UPF0305 protein MmarC6_0221 comes from the archaeon Methanococcus maripaludis. The site considered here combines helices with loops, and presents aromatic and aliphatic side chains among acidic residues and exposed backbone groups. Its designed partner is a 68-residue minibinder with three helices.

Target sequence: MKSRNFFSKLKEESYDVGIFDLMNAKVYLEKDLTYLPEDYKKGYLEDFFTFFPEVLREIKNKTEEEIEDFEINEEEIKKVDSRICSMGSIGASRDSYEKLVKTVINYLIFINKRPLHALTTRFPGGKQIIEKNGNYYCPIKNAQSNELSICEFCICKDLNEL

Starting binder sequence: GLLTYEEIVDKIVEEVLRKKRGMLKNKEDVIKVVNEFLEEEYGPEAMVMFNKEVVEKILEIMRKEGLQ

A model of the two together, with the target as the first chain:
Amino acid sequence: MKSRNFFSKLKEESYDVGIFDLMNAKVYLEKDLTYLPEDYKKGYLEDFFTFFPEVLREIKNKTEEEIEDFEINEEEIKKVDSRICSMGSIGASRDSYEKLVKTVINYLIFINKRPLHALTTRFPGGKQIIEKNGNYYCPIKNAQSNELSICEFCICKDLNEL
Amino acid sequence: GLLTYEEIVDKIVEEVLRKKRGMLKNKEDVIKVVNEFLEEEYGPEAMVMFNKEVVEKILEIMRKEGLQ
């Protein structure tokens, strides 16, 4: 699949995600994170309230002509979508959240090729993604290459490789 | 293979109950044990995505067993 065609699809999907969807996803997300340790909860909510909406606005505002046209492996798109579906809980509150996450994650992985977390997001221990020599290094990458995580598809390398 | 969300949750519940049952005394212990298990075995993202459902199912099982 051509990257510009895939971007056009993501852009069309992005118009289905409005401010009401973001507010609904926020309410349901905060309930779903009830058992999460506070330092993880803060980082996750920062990505959701700041980073993902910023990326969504970027998708809505960027034109197909601004996207470099290249071939994307459709099997990798299917793998990412399946992983996101496997990781989501079932419930009426989830449609807005899943819609946002699928659109943003597919854009970051396949189109923009950037980390799945903001560079400002703080992980436990005060760690952050480090950009060095054109590469990104993520503090939680190391043990996350498994079917219970999307990190396998993220452009980041393991922070321990520095 | 491809497991559904519920199948993954059920697998984790079974593993926690098999390996950690003696540590599951109350809700706060269940939360702590599940979070530590998920983070150590599968990483922080798995803890974020699965901890609530795993905790809820373990608490339900403990409630039913306490009725017997």
């Amino acid at each position: 699949m051509k990257s510009r065609n895939f971007f056009s699809k993501l852009k069309e999907e992005s118009y289905d995600v409005g401010i009401f969807d973001l507010m609904n996803a926020k309410v349901y997300l905060e309930k779903d994170l009830t058992y999460l340790p506070e330092d993880y909860k803060k980082g996750y909510l920062e990505d959701f309230f700041t980073f993902f909406p910023e990326v969504l606005r970027e998708i809505k505002n960027k034109t197909e002509e601004e996207i470099e046209d290249f071939e994307i492996n459709e099997e990798e798109i299917k793998k990412v979508d399946s992983r996101i579906c496997s990781m989501g809980s079932i419930g009426a509150s989830r449609d807005s959240y899943e819609k946002l996450v699928k659109t943003v994650i597919n854009y970051l992985i396949f189109i923009n090729k950037r980390p799945l977390h903001a560079l400002t997001t703080r992980f436990p221990g005060g760690k952050q993604i480090i950009e060095k020599n054109g590469n990104y290094y993520c503090p939680i990458k190391n043990a996350q290459s498994n079917e219970l995580s999307i990190c396998e598809f993220c452009i980041c390398k393991d922070l321990n490789e520095l | 293979g491809l497991l559904t969300y519920e199948e993954i949750v059920d697998k984790i519940v079974e593993e926690v109950l098999r390996k950690k049952r003696g540590m599951l005394k109350n809700k706060e212990d269940v939360i702590k044990v599940v979070n530590e298990f998920l983070e150590e075995e599968y990483g922080p993202e798995a803890m974020v995505m699965f901890n609530k459902e795993v905790v809820e199912k373990i608490l339900e099982i403990m409630r039913k067993e306490g009725l017997q």

All structures and binding effects described here come from computation, and none has been measured.

At the start, binder helix 1 lies against target S86 to I90, helix 2 touches target Y35, Y40 and L148, and helix 3 spans the surface between target Y35 and the loop around S149. Each mutant is built from and compared with the reference, the best design up to that point, which is initially the starting binder.

E6W+E45Y is predicted to be damaging and is not kept. In the reference, E6 on binder helix 1 rests against target I90. E45 on helix 3 lies among target M87, S149 and I150 and hydrogen-bonds with Q144, S149 and the I150 backbone. The mutant cannot be placed reliably on the target, so its contacts are unknown. A tyrosine may fit poorly into the glutamate's polar network, but the tryptophan could also be responsible.

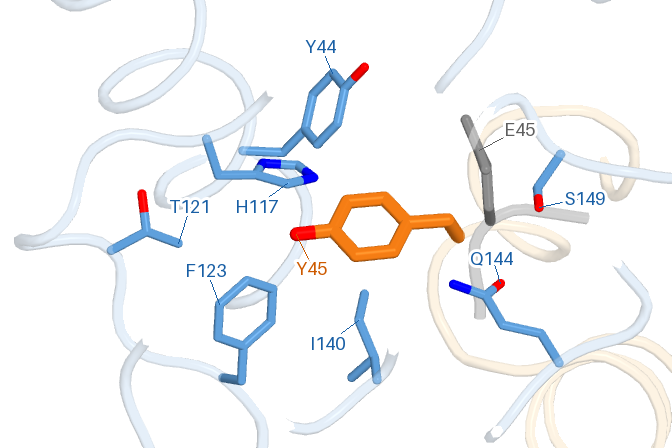
Binder change E45Y, with the old side chain gray, the new one orange, and target residues including Y44, I140, Q144 and S149 blue. Dashes in these pictures mark polar contacts in a single prediction; the text goes by what most predictions agree on, which may be fewer bonds.

Predicted binding is weaker for P44F+F50I+V55W, and the starting binder remains the reference. All three positions lie on binder helix 3, where P44 meets target Y40 and I140, F50 meets target M87 and L148, and V55 meets target Y35. Two small side chains become large rings while an existing ring is removed, which could spoil the fit. The modelled complex is too uncertain to show which change matters.

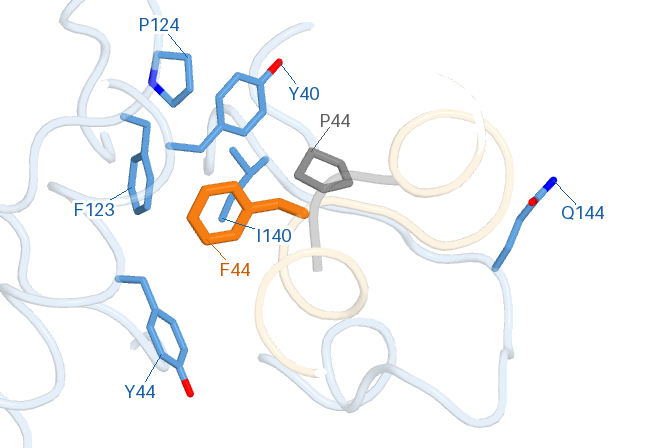
Binder change P44F with target Y40, Y44, F123, P124, I140 and Q144.

Y5K+E53D is predicted to be beneficial and becomes the reference. On binder helix 1, Y5 lies across target S86, M87 and G88. The lysine keeps the S86 contact and hydrogen-bonds to the G88 backbone, and a flexible amine plausibly suits the carbonyls of such a loop. On helix 3, E53 has no consistent partner, whereas D53 grazes target S89 and I90. Elsewhere, binder N51 gains contact with target L36 and binder E39 loses its hydrogen bond to target Y40. The gain cannot be assigned to either change alone.

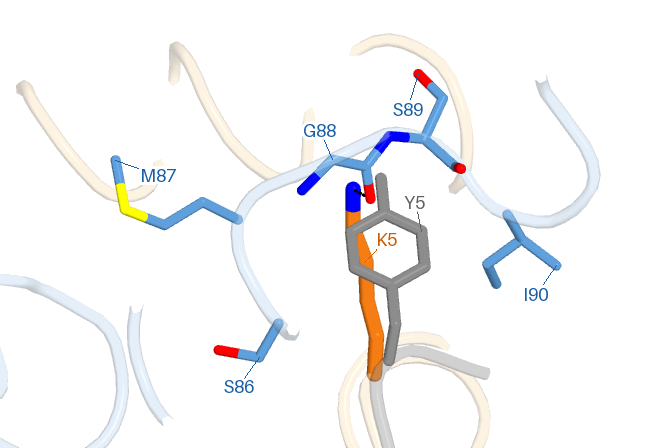
Binder change Y5K beside target S86 through I90.

N51S+K52Y+R63E, all on helix 3, is expected to be a much stronger binder, and all three changes are carried forward. Binder K52 touches target D32 and Y35, and the tyrosine extends this to K31 and T34. Serine at position 51 largely withdraws from target Y35 and L36, while position 63 has no lasting contact before or after. Binder E56 gains a hydrogen bond to target Y35, although binder D53 now approaches the like-charged target D32. Broader coverage by the aromatic ring is a reasonable explanation, but its share is not isolated.

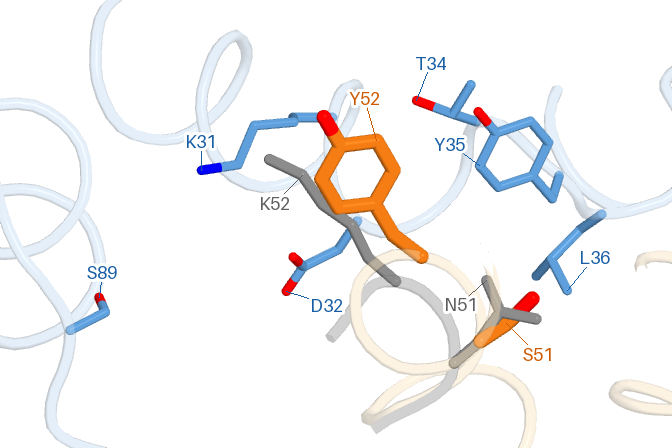
Binder changes K52Y and N51S with target K31, D32, T34, Y35, L36 and S89.

L3M+Y42R is predicted to be neutral, leaving the reference unchanged. Position 3, in the binder's opening loop, only brushes the target as either leucine or methionine. On helix 2, R42 preserves the tyrosine's packing and main-chain hydrogen bond with target S145 and adds a salt bridge to target E147. The new ion pair brings no evident net gain, perhaps because both charges must give up some water to form it.

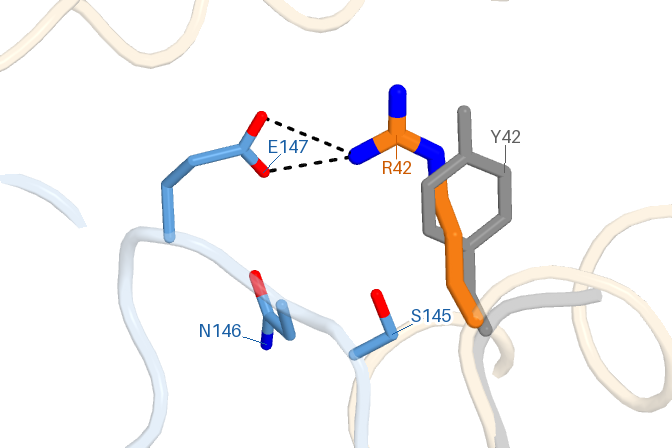
Binder change Y42R with target S145, N146 and E147.

With I8L+Y42R, predicted binding stays about the same, and neither change is kept. On binder helix 1, I8 touches target L148, and leucine retains this contact while also reaching E147. Binder R42 again pairs with target E147 and adds a hydrogen bond to the S145 backbone. Either aliphatic side chain appears adequate at position 8.

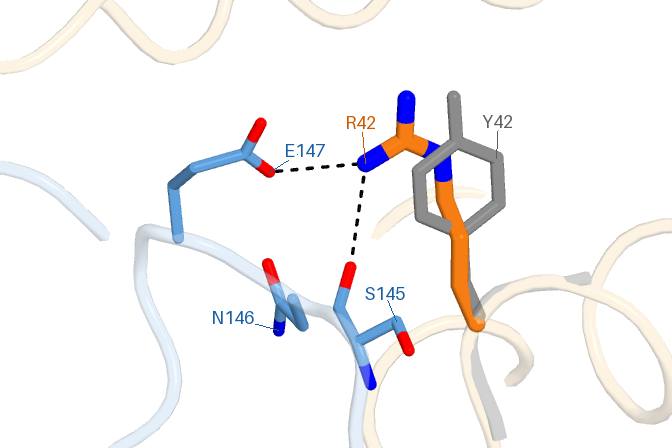
Binder change Y42R beside the target loop residues S145 to E147.

L3M+Y42R+M49S is predicted to be tolerated, with no gain, so the reference stands. Binder M3 remains peripheral, and R42 bonds to the target S145 backbone without forming the salt bridge. On helix 3, M49 lies against target M87, N146 and L148, whereas the short serine only skims D32, M87 and N146. New contacts of binder K5 with target S89 and binder V9 with target I90 may offset the lost packing.

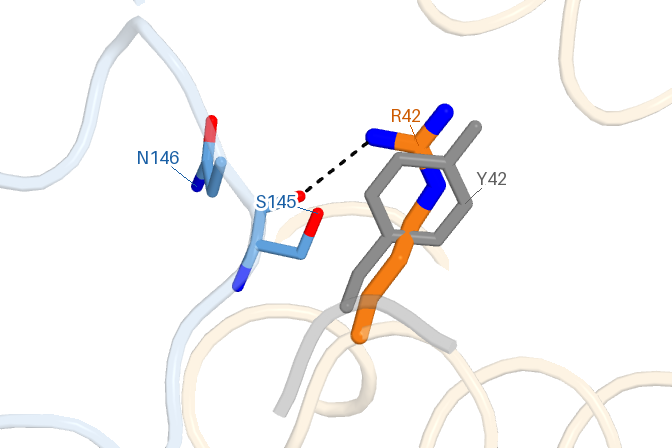
Binder change Y42R with target S145 and N146.

K5V+V48A is predicted to be strongly deleterious and is discarded. In the current reference, binder K5 hydrogen-bonds to target Y28, forms a salt bridge with D32 and makes a main-chain bond with S86. Valine offers only packing against target M87 and G88. On helix 3, V48 sits among target L33, Y40 and Y44, of which alanine reaches only Y44. The loss of polar anchoring, of hydrophobic filling, or of both could explain the drop.

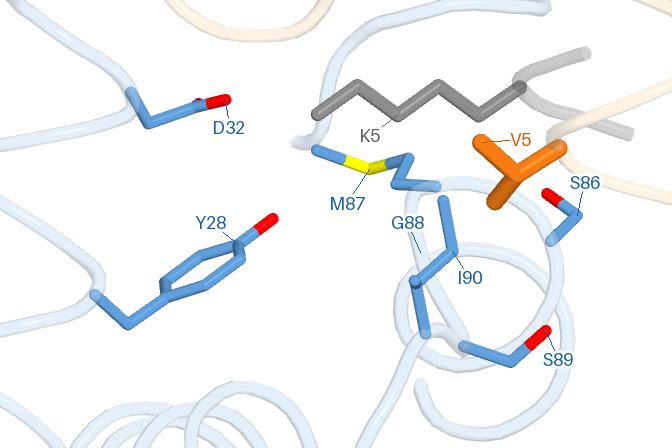
Binder change K5V with target Y28, D32 and S86 through I90.

E39F+Y42R is predicted to be slightly advantageous and becomes the reference. On binder helix 2, E39 scarcely reaches target P124, but phenylalanine settles against it, a common pairing of aromatic and proline rings. Binder R42 adds its salt bridge to target E147 and its hydrogen bond to the S145 backbone, and helix 1 gains contacts with target I90, E147 and L148. Since Y42R brings no clear gain in the earlier mutants, F39 is the likelier contributor, though the two may act together.

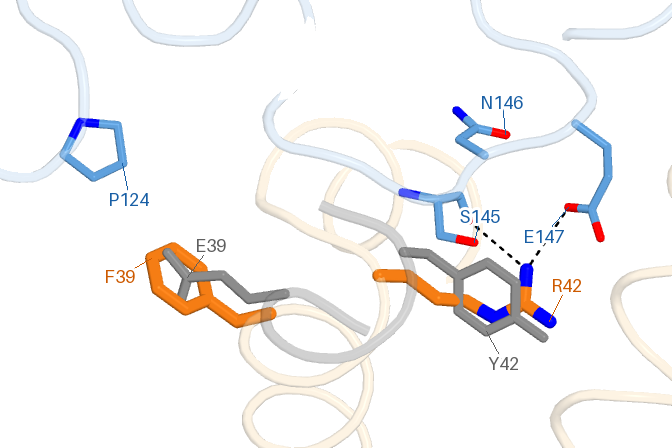
Binder changes Y42R and E39F with target P124, S145, N146 and E147.

E41N+M49S is expected to be a weaker binder and is not retained. Position 41 on helix 2 makes only glancing contact with target S145 in either form. Serine at position 49 gives up the methionine's packing against target M87, N146 and L148, and binder K5 shifts from the target M87 and G88 backbone toward D32 and S86. Lost hydrophobic contact is a plausible cause, but the earlier tolerance of M49S suggests that any cost depends on the surrounding sequence.

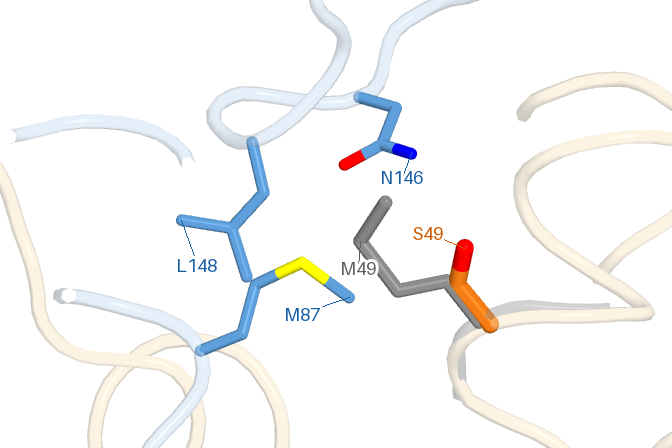
Binder change M49S with target M87, N146 and L148.

For I8R+D53K, predicted binding is weaker, and the reference holds. Binder R8 keeps the isoleucine's contacts with target E147 and L148 and adds a salt bridge to E147. Binder K53 removes the like-charge pairing with target D32, but trades the aspartate's packing and backbone hydrogen bond at target I90 for a bond to S89. Binder E6 also leaves target I90, and binder K5 loses its bond to target G88. Better charge matching apparently fails to make up for a looser hold on this loop.

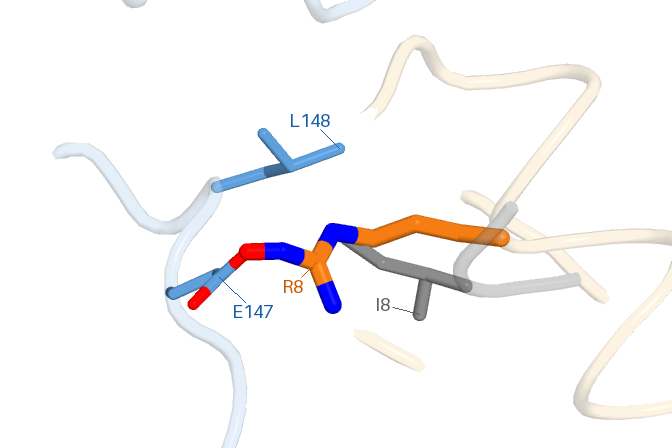
Binder change I8R with target E147 and L148.

R42Y+M49S is predicted to be severely damaging and is set aside. The restored binder Y42 loses the arginine's links to target S145 and E147, instead making backbone hydrogen bonds to N142 and N146 and resting on L148. Binder S49 retains only target M87, and helix 1 loses contacts with target I90, E147 and L148. Both changed positions face the same target loop, so altering them together may unsettle the way the binder sits on it.

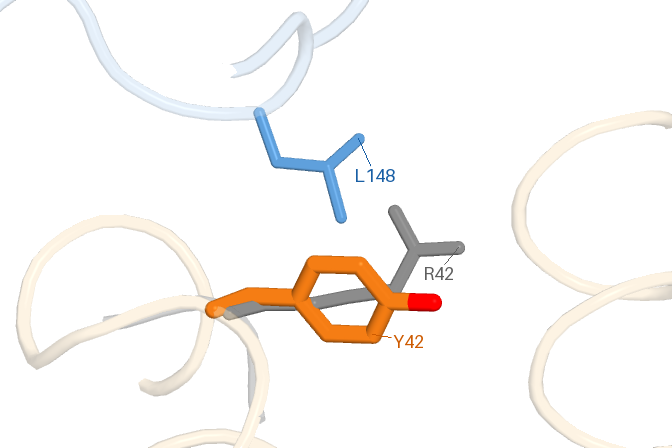
Binder change R42Y beside target L148, with the old binder superimposed on the new pose.

I8L+R42Y is predicted to be neutral and does not replace the reference. Binder L8 keeps target L148 but not E147, and binder Y42 keeps only the main-chain hydrogen bond with target S145. Binder L2 and L3 pick up contact with target E147. With binder M49 in place, the arginine thus seems dispensable, which argues against blaming R42Y alone for the preceding result.

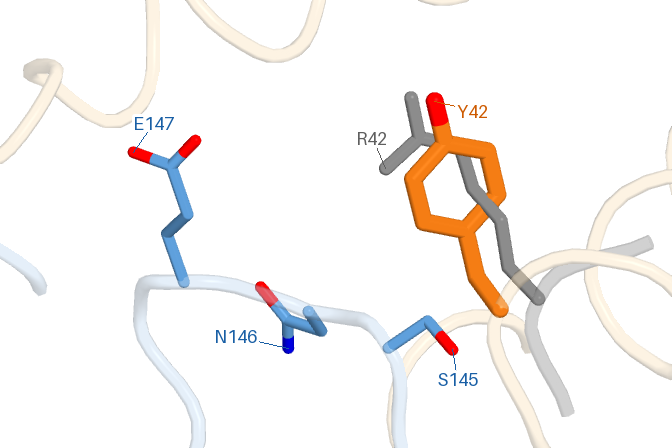
Binder change R42Y with target S145, N146 and E147.

Predicted binding is far weaker for N35E+V48I, which is not kept. On binder helix 2, N35 hydrogen-bonds to the backbone of target Y35. Glutamate, whose charged side chain cannot donate a hydrogen bond, lies against target P37 instead. On helix 3, isoleucine at position 48 keeps target Y44 but exchanges Y40 for L36, and binder K5 loses its bonds to the target M87 and G88 backbone. The missing amide, a poorer fit of the larger side chain, or both may be responsible.

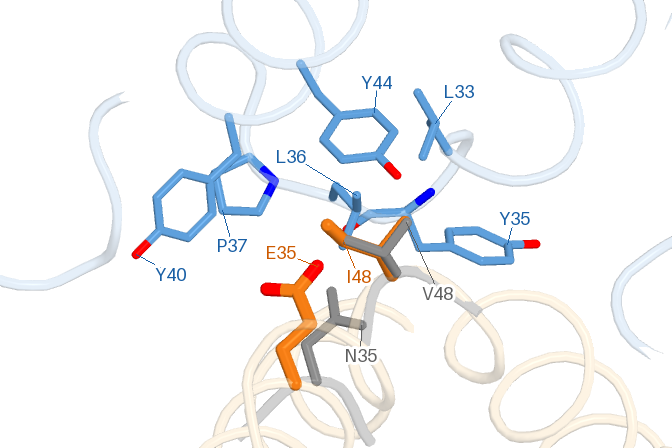
Binder changes V48I and N35E with target L33, Y35, L36, P37, Y40 and Y44.

The best design overall is Y5K+E39F+Y42R+N51S+K52Y+E53D+R63E. It is expected to be a much stronger binder than the starting design, and its interface is modelled with confidence.

Final binder sequence: GLLTKEEIVDKIVEEVLRKKRGMLKNKEDVIKVVNEFLFEERGPEAMVMFSYDVVEKILEIMEKEGLQ

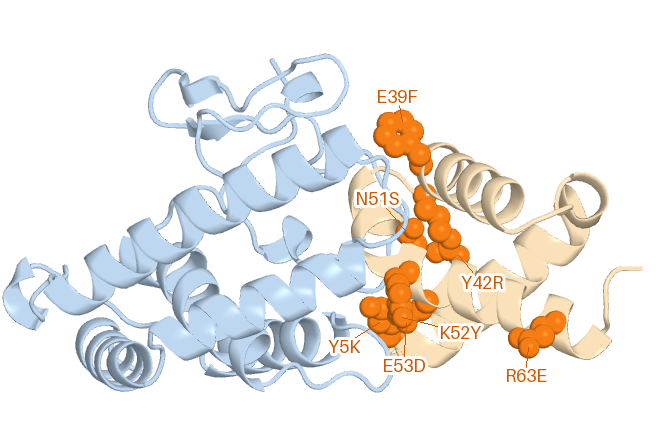
The final complex, with the target pale blue, the binder pale orange, and side chains that differ from the start shown as orange spheres.

The predictions favor a binder that covers the target's nonpolar patches while hydrogen-bonding to its loop backbones. Around target Y35, this means an aromatic ring at binder position 52, aliphatic support from I31 and V55, and hydrogen bonds from N35 and E56. Against target Y40 and Y44, valine is favored at binder position 48, since mutants carrying a smaller or a larger residue fare much worse, though each also carries a second change. Around target M87 and L148, the favored binder residues are isoleucine or leucine at position 8 and the hydrophobic M49 and F50. Binder K5 and D53 bond to the backbone from target M87 to I90, and binder E45 supplies the polar network around target S149. Phenylalanine at binder position 39, against target P124, may add a little, while position 42 accepts arginine or tyrosine when M49 is present.

The predictions disfavor the mutants that put bulky rings at binder positions 44 or 45 or remove the hydrogen-bond donors at 5 or 35, and they make shortening M49 a risk. These lessons are inferred from combined changes. On this surface, an added salt bridge to target E147 is no assurance of stronger predicted binding, particularly when packing and backbone hydrogen bonds are lost elsewhere.